Researcher: What is the starting design, and how does it sit on the target?

The target is LolD, the ATP-binding protein of the lipoprotein-releasing system, from the PVC group: MTNLTAPSGHPALVVQDLSREFSNGSETLHILQGVGFTANTGEAIAITGPSGCGKSTLLQILGVLDHPTSGTVSLEGEDPFAMDVTQQAQFRNEKIGFIFQDHHLLPQLTVLENVLLPALPHRGISNEVRERALMLLDQVGLTARMDHKPAQLSGGERQRTAVCRALINRPRLLLADEPTGNLDPATAETVGKLLVALALESHSILLCVTHSEAMAQSYPRRCYLKAGQLVENP

The starting design is an 86-residue minibinder: MNKEELRLIKALMESIVPLDEEKDEAIDEFIEELEEEFDDEDDDEDPSEEFRKVLSKLWSFVKKLAAGSVDEEEARKKFEKYLIIL

Predicted structure:
Amino acid sequence: MTNLTAPSGHPALVVQDLSREFSNGSETLHILQGVGFTANTGEAIAITGPSGCGKSTLLQILGVLDHPTSGTVSLEGEDPFAMDVTQQAQFRNEKIGFIFQDHHLLPQLTVLENVLLPALPHRGISNEVRERALMLLDQVGLTARMDHKPAQLSGGERQRTAVCRALINRPRLLLADEPTGNLDPATAETVGKLLVALALESHSILLCVTHSEAMAQSYPRRCYLKAGQLVENP
Amino acid sequence: MNKEELRLIKALMESIVPLDEEKDEAIDEFIEELEEEFDDEDDDEDPSEEFRKVLSKLWSFVKKLAAGSVDEEEARKKFEKYLIIL
């Protein structure tokens, strides 16, 4: 029996030679210079590196919020950058969950409504989607808050809401950009652990950009971005 | 489109455009038009494609509601920001 030693099929995420350049008059800034890596479903990767080194740029490209200068991305065999704008928006909605440092909750929506929002363009708000939203909120301890608006929440509660929202459509790729960067250390630890646990349970690939070495060390895979290049740490 | 979906669309518009009594009435009329146009009885239509039509109408309406004011650019920025969530 060799099933335990055999790799599963092809990686769910394949990034090859990904580059991003910004022109500044007579200068060209090479923010990403041939970034490559792979990830399987259920893996979590922390990405660290010096301030301003391109970590957020990498996540914006992988989230289909920016276009690479060159290189390819394949998620479950699909390259979003070979798609038109309409197809990219659908791909982003169906395949990608994004958690921002500044949560981006809509202030006029309750907690529950914020979590449901990405399902509007997906398959609509069915009873099953609503039950999933309630389940996610229960898992992060926000059931009692579900009818509250963001202004009534702590920073940690706002981020937990954003985590649930990112997971409502069962994305294959979950991208977190400094997801606990605005939180006190104790709250950051709590939210960070919930994020990883929920991503694993959902069988998503989690990519987390963070300056927190404590958070990064809790991840099974760790990468360092410097001088436009991503290197996996042993 | 069901009632919960229309409520979310209304709340999204209210998050983008500063509320006053005149805009509230215009938003309610727009929601009624969406409800008539996108009846739940058409089960064969792809929900994602239906919502793209709604989103186009929503953006056109938001631009009209904010037109000619200093708020137009801020409404555009909020709309683009919230599109990322959608």
């Amino acid at each position: 029996m060799t099933n335990l030693t055999a790799p599963s099929g092809h990686p769910a995420l394949v990034v090859q030679d990904l580059s991003r350049e910004f022109s500044n008059g007579s200068e060209t800034l090479h923010i990403l210079q041939g970034v490559g890596f792979t990830a399987n479903t259920g893996e979590a990767i922390a990405i660290t590196g010096p301030s301003g080194c391109g970590k957020s740029t990498l996540l914006q490209i992988l989230g289909v919020l920016d276009h690479p200068t060159s290189g390819t991305v394949s998620l479950e065999g699909e390259d979003p950058f070979a798609m038109d704008v309409t197809q990219q928006a659908q791909f982003r909605n169906e395949k990608i969950g994004f958690i921002f440092q500044d949560h981006h909750l809509l202030p006029q929506l309750t907690v529950l409504e914020n979590v449901l929002l990405p399902a509007l363009p997906h398959r609509g708000i069915s009873n099953e989607v609503r039950e999933r939203a309630l389940m996610l909120l229960d898992q992060v301890g926000l059931t009692a808050r579900m009818d509250h608006k963001p202004a009534q929440l702590s920073g940690g509660e706002r981020q937990r809401t954003a985590v649930c929202r990112a997971l409502i459509n069962r994305p294959r790729l979950l991208l977190a950009d400094e997801p606990t960067g605005n939180l006190d250390p104790a709250t950051a630890e709590t939210v960070g652990k919930l994020l990883v646990a929920l991503a694993l349970e959902s069988h998503s690939i989690l990519l987390c950009v963070t300056h927190s070495e404590a958070m990064a060390q809790s991840y099974p895979r760790r990468c360092y971005l410097k001088a436009g290049q991503l290197v996996e740490n042993p | 489109m069901n009632k919960e979906e229309l409520r979310l669309i209304k709340a999204l518009m209210e998050s983008i455009v500063p509320l006053d009594e005149e805009k509230d009435e215009a938003i309610d009329e727009f929601i009624e038009e969406l409800e008539e146009e996108f009846d739940d009885e058409d089960d064969d239509e792809d929900p994602s494609e239906e919502f793209r039509k709604v989103l186009s109408k929503l953006w056109s309406f938001v631009k009209k509601l904010a037109a000619g004011s200093v708020d137009e650019e801020e409404a555009r920025k909020k709309f683009e920001k919230y599109l990322i969530i959608l």

Modeller: Every structure and binding outcome here is computed, with no experimental measurement behind it. The binder's first helix lays Leu8, Ala11 and Leu12 across a hydrophobic stretch of the target that includes Leu106, Leu109, Leu120 and Ile125. Beside them, binder Glu4 and Arg7 form salt bridges with target Arg130 and Glu113. The third helix meets the target around Pro121, while the fourth helix and terminal Leu86 reach target Phe100, His104 and Leu117. This design is our first reference, and any that improves on the reference takes its place.

Researcher: What verdict would you give I85F?

Modeller: Favourable; predicted binding goes up. In the binder's fourth helix, Ile85 rests against target His104 and Arg165. Phenylalanine keeps both and reaches target Phe100, while binder Ile84 gains contact with target Phe98. The larger, flat ring probably fills this aromatic corner better. I85F joins the reference.

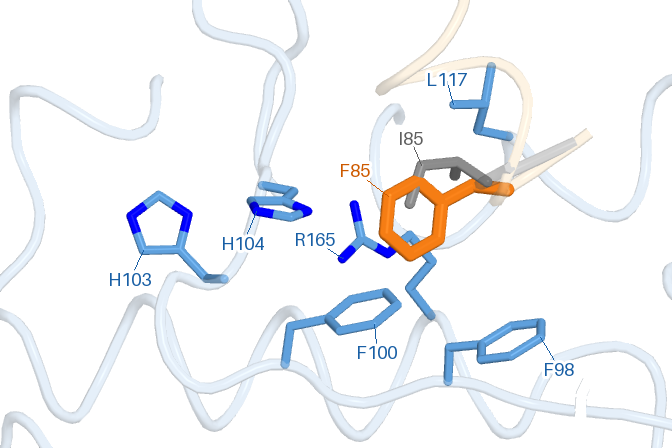
I85F near target Phe98, Phe100, His104 and Arg165, with the old side chain gray, the new one orange and target residues blue. Each close-up shows one of several predicted models, with close polar atoms joined by dashes; the text follows the consensus of the predictions, so the two can differ.

Researcher: Would L19Q make the binder better?

Modeller: Probably not; the prediction looks unchanged. Binder Leu19 lies in a loop with no consistent target contact, and glutamine only grazes target Gln108. The position seems too peripheral to matter much, and Leu19 stays.

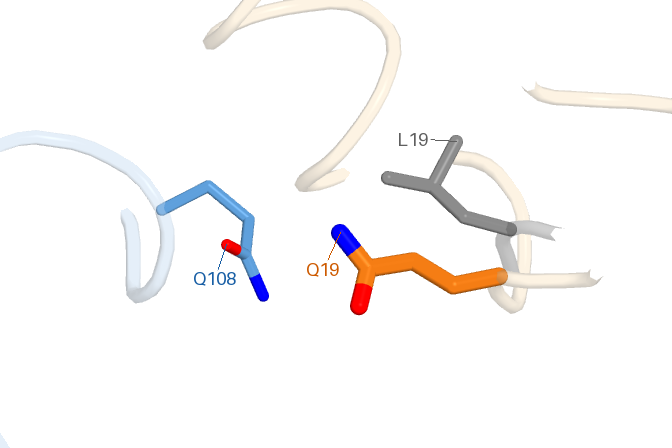
L19Q beside target Gln108.

Researcher: Does E5D weaken or strengthen binding?

Modeller: Neither; predicted binding is steady. Glu5, in the binder's first helix, touches target Leu120 and Ile125 and hydrogen-bonds to the Ile125 backbone. The shorter aspartate keeps that bond and Leu120, trading its packing against Ile125 for Gly124. That looks like an even exchange, so the reference keeps Glu5.

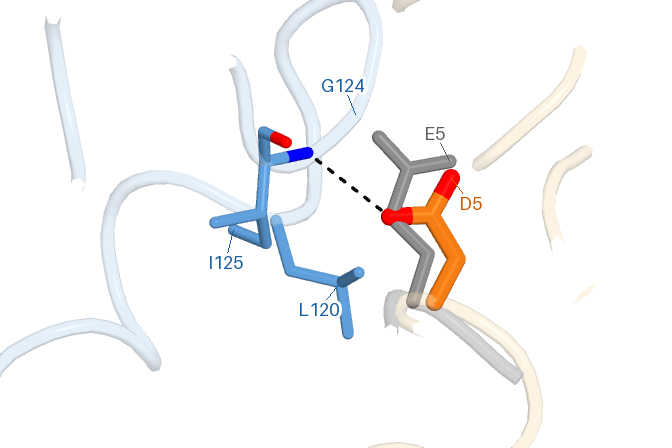
E5D with target Leu120, Gly124 and Ile125.

Researcher: How would F85L change the interaction?

Modeller: It is predicted to weaken it. Leucine still meets target His104 and Arg165 and picks up Leu117, but loses Phe100. Farther away, binder Ser15 lets go of target Gln108, among other shifts. Both leucine and isoleucine trail phenylalanine, suggesting that the ring's reach matters beyond simple hydrophobicity. Phe85 stays.

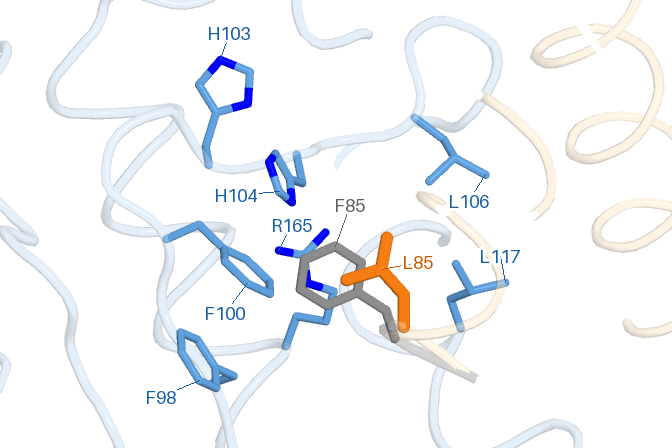
F85L among target Phe100, His104, Leu117 and Arg165.

Researcher: What is your verdict on E5W+L86N?

Modeller: Strongly unfavourable; predicted binding falls sharply, and the binder can't be placed reliably. In the reference, binder Leu86 nestles against target Leu117 and Pro121, a nonpolar surface that asparagine may suit poorly. Tryptophan also puts considerable bulk where Glu5 meets the target backbone. This round can't separate those effects, and neither replacement is kept.

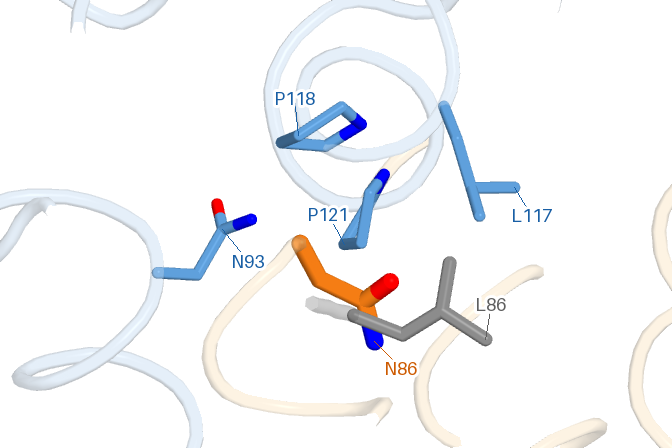
L86N with target Asn93, Leu117 and Pro121.

Researcher: Would L8Q+F85Y improve the binder?

Modeller: Probably not; the prediction looks far worse, with no trustworthy arrangement of the complex. Binder Leu8 normally sits among target Leu109, Glu113, Leu120 and Ile125. Glutamine brings an amide into that mostly hydrophobic patch, while tyrosine adds a hydroxyl to the ring beside target Phe100. Either could be costly, and both are dropped.

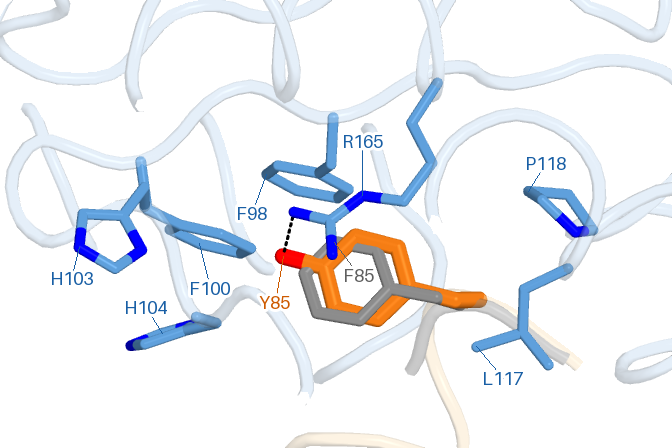
F85Y near target Phe100, His104 and Arg165.

Researcher: Does L8N alone weaken or strengthen binding?

Modeller: It weakens predicted binding greatly, again leaving the binder's placement uncertain. Asparagine is close to leucine in size but polar, so the likely cost is lost hydrophobic packing against target Leu109, Leu120 and Ile125. That makes L8Q a plausible culprit in the previous round, without clearing F85Y. Leu8 stays.

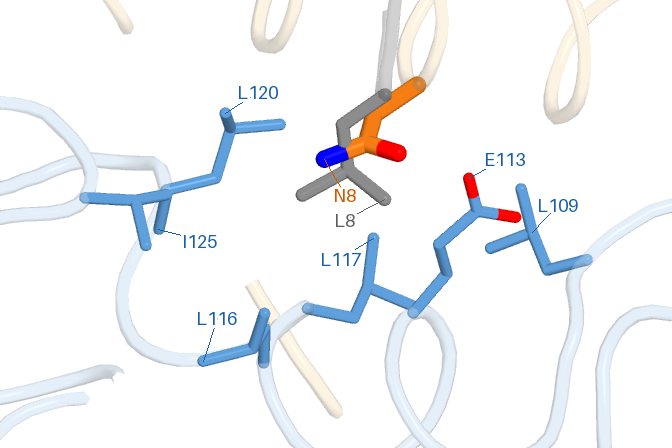
L8N with target Leu109, Glu113, Leu120 and Ile125.

Researcher: How would E5K affect the interaction?

Modeller: It likely wouldn't change predicted binding. Lysine still lies against target Leu120, but exchanges glutamate's hydrogen bond to the Ile125 backbone for bonds to the backbones of Leu120 and His122. This target loop seems to offer partners for either charge. The reference is unchanged.

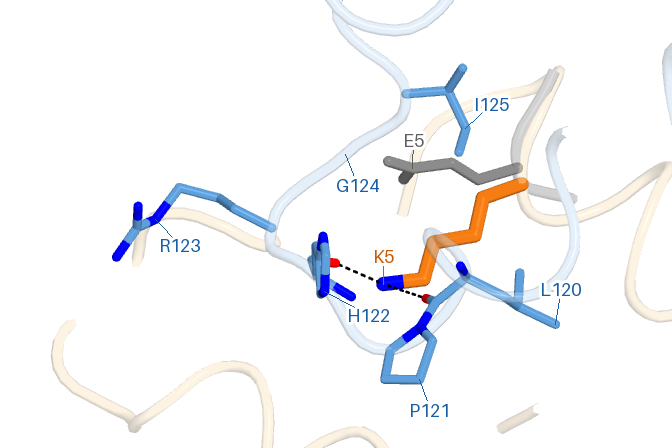
E5K beside target Leu120, His122 and Ile125.

Researcher: What verdict does Y82W get?

Modeller: Unfavourable; predicted binding goes down. Either ring, on the binder's fourth helix, touches target Leu106. With tryptophan, however, binder Leu12 and Ser15 lose that same leucine, and binder Glu14 loses target Gln108. The bulkier ring may crowd the first helix away, so Tyr82 stays.

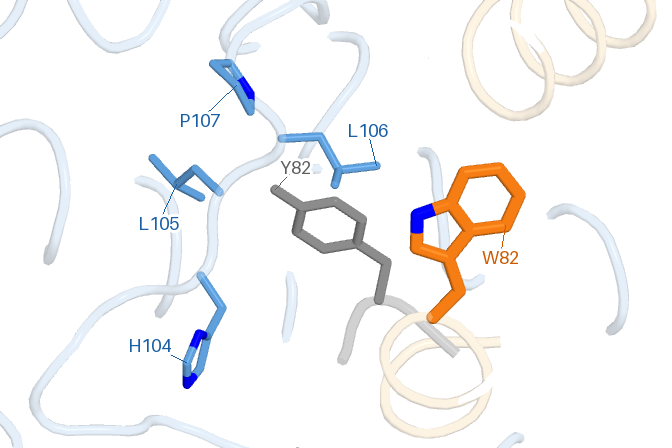
Y82W near target His104, Leu106 and Pro107.

Researcher: Would L86F make a better binder?

Modeller: Probably not; it is predicted to be worse. Like leucine, phenylalanine touches target Leu117 and Pro121, and its backbone hydrogen-bonds to target Asn93. Binder Ser15 loses some contact with target Gln108, but the local contacts don't explain the decline. Leu86 is retained.

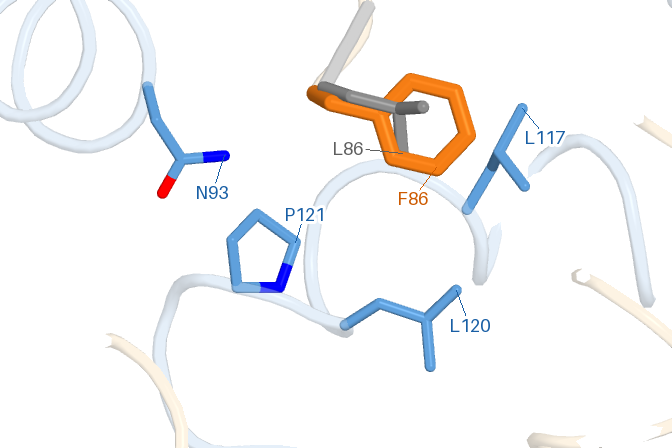
L86F with target Asn93, Leu117 and Pro121.

Researcher: Does S15D+S48G weaken or strengthen binding?

Modeller: It weakens binding in the prediction. Ser15, on the binder's first helix, fits against target Leu106, Pro107 and Gln108 and hydrogen-bonds to the Gln108 backbone. Aspartate keeps only Pro107, perhaps because it lacks a hydroxyl to donate that bond. Binder Ser48 has only faint contacts, as does glycine, though glycine could loosen the third helix. The blame can't be divided, and both serines stay.

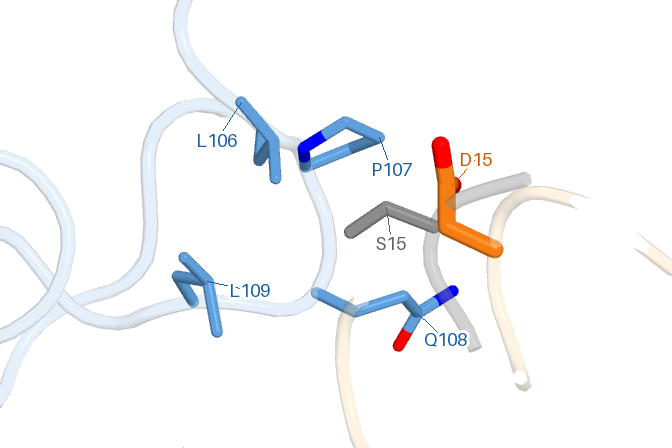
S15D beside target Leu106, Pro107 and Gln108.

Researcher: How would I84Q change the interaction?

Modeller: It would be expected to weaken it. Ile84, near the end of the binder's fourth helix, lies against target Leu65, Phe98 and Phe100. Glutamine holds only Leu65, presumably because its polar tip is a poor partner for the rings. Ile84 stays.

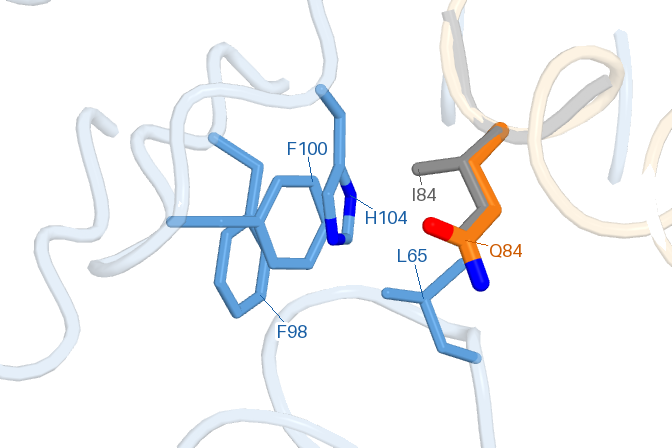
I84Q among target Leu65, Phe98 and Phe100.

Researcher: What verdict would you give S48H?

Modeller: Favourable; predicted binding rises. From the binder's third helix, Ser48 merely brushes target Gln90, Pro121 and His122. Histidine extends to lie against Gln90 and Asn93 and hydrogen-bonds to Glu94. A larger polar side chain seems to suit this polar face of a target helix. S48H joins I85F in the reference.

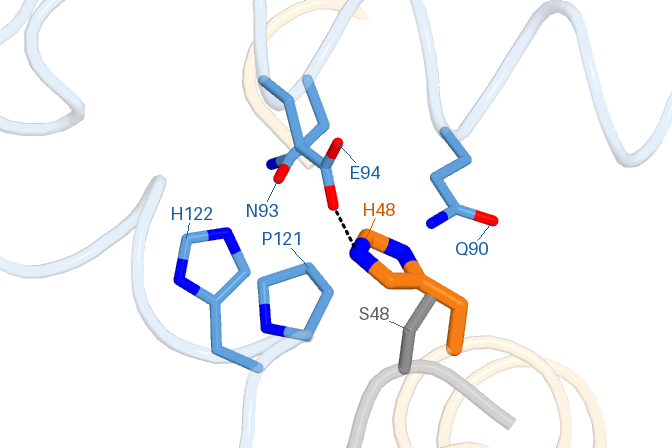
S48H with target Gln90, Asn93, Glu94 and Pro121.

Researcher: Would S15V+D46Q make the binder better?

Modeller: Probably not; the prediction looks worse. Valine can't make Ser15's side-chain hydrogen bonds, and the bond to the target Gln108 backbone disappears, leaving only light contact with that loop. Binder Asp46, itself in a loop, skims target Gln90, while glutamine finds no lasting partner. Both rounds that replace Ser15 lose its bond and fare worse, which is suggestive, but each includes another replacement. The reference stands.

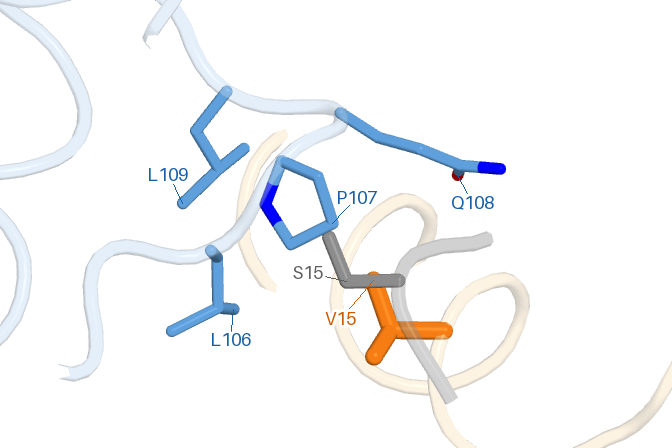
S15V beside target Leu106, Pro107 and Gln108.

Researcher: Does E5D+E14I weaken or strengthen binding?

Modeller: Neither; computed binding holds steady. Aspartate keeps target Leu120 and Gly124, and the hydrogen bond that Glu5 now makes to the Gly124 backbone moves to Ile125. Farther along the binder's first helix, isoleucine touches target Gln108 just as Glu14 does. The contacts are largely preserved, and neither replacement is adopted.

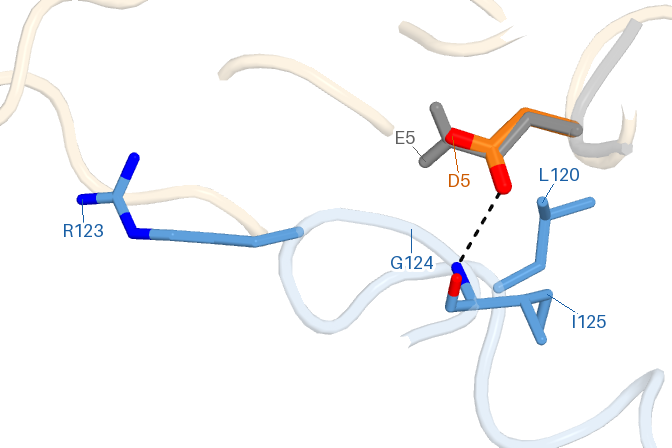
E5D with target Leu120, Gly124 and Ile125.

Researcher: How would L86N by itself change the interaction?

Modeller: It would greatly weaken the predicted interaction. Binder Leu86 rests on target Leu117, Leu120 and Pro121, with its backbone bonded to target Asn93. Asparagine loses all of these and only grazes target Ala89, and the binder shifts position. Leucine appears to anchor the chain end, and its loss could account for the earlier E5W+L86N result. Since phenylalanine also falls short, shape probably matters alongside hydrophobicity. Leu86 stays.

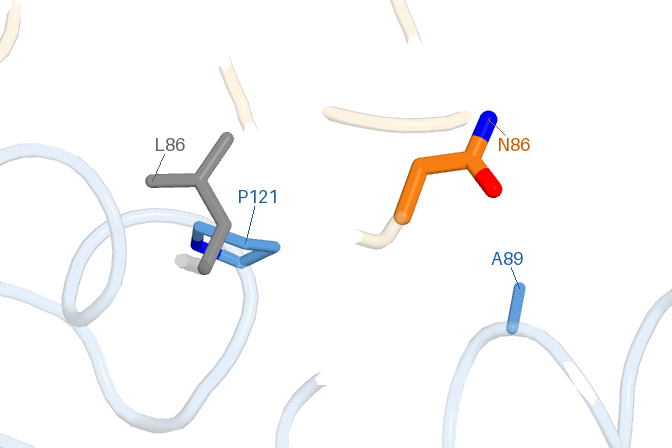
L86N near target Ala89 and Pro121, with the old binder laid onto the new pose.

Researcher: What is your verdict on P47R+F51M?

Modeller: Favourable; predicted binding goes up. Both sit in the binder's third helix. Pro47 touches target His122 and Arg123, whereas arginine runs along Arg123 and Gly124 and hydrogen-bonds to the Leu120 backbone. Methionine keeps Phe51's contacts with target Leu120 and Pro121. Binder Ile9 also gains target Leu120, and binder His48 bonds to the target Pro121 backbone. Arginine's reach and methionine's flexibility could each help, so the credit belongs to the pair. Both enter the reference.

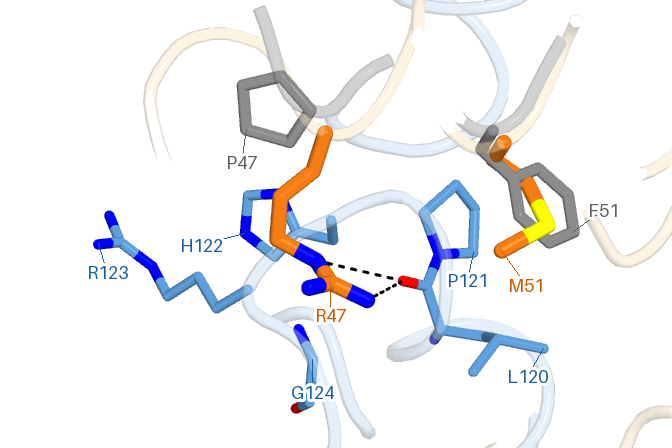
P47R+F51M against target Leu120, Pro121, Arg123 and Gly124.

Researcher: Which design is best overall?

Modeller: The one carrying P47R+S48H+F51M+I85F. It is predicted to bind far better than the starting design, and its interface is modelled with confidence.

Its sequence is: MNKEELRLIKALMESIVPLDEEKDEAIDEFIEELEEEFDDEDDDEDRHEEMRKVLSKLWSFVKKLAAGSVDEEEARKKFEKYLIFL

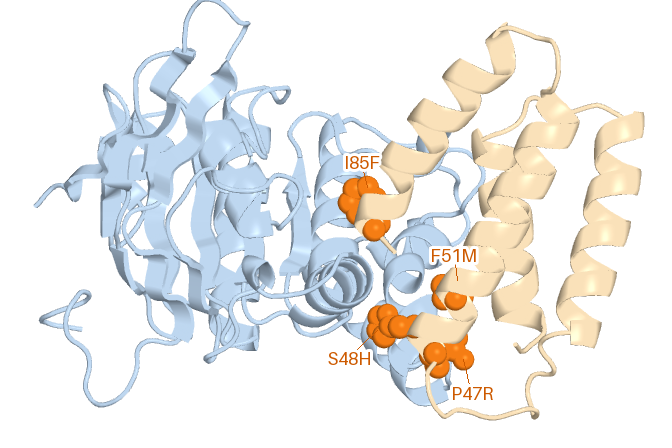
The whole final complex, with the target pale blue, the binder pale orange and side chains that differ from the start as orange spheres.

Researcher: So what does this target want from a binder?

Modeller: The predictions favour well-fitted hydrophobic side chains at the centre. Binder Leu8 covers target Leu109 and Ile125, and binder Leu86 covers target Leu117, Leu120 and Pro121. Asparagine at either position brings a large predicted loss. The target's aromatic corner around Phe98, Phe100 and His104 prefers nonpolar isoleucine at binder position 84 and a phenylalanine ring at 85.

Around that centre, they favour polar side chains that reach a partner: binder His48 to target Glu94, and probably binder Ser15 to the target Gln108 backbone. Binder Arg47 and Met51 do well together against the target's Leu120 to Gly124 stretch. Binder position 5 accepts either charge, and positions 14 and 19 look tolerant on limited evidence.

The changes to avoid are polar amides at binder positions 8, 84 and 86, aliphatic substitutes for Phe85, and extra bulk at Tyr82 or Leu86, where larger rings keep the local contacts yet lower predicted binding.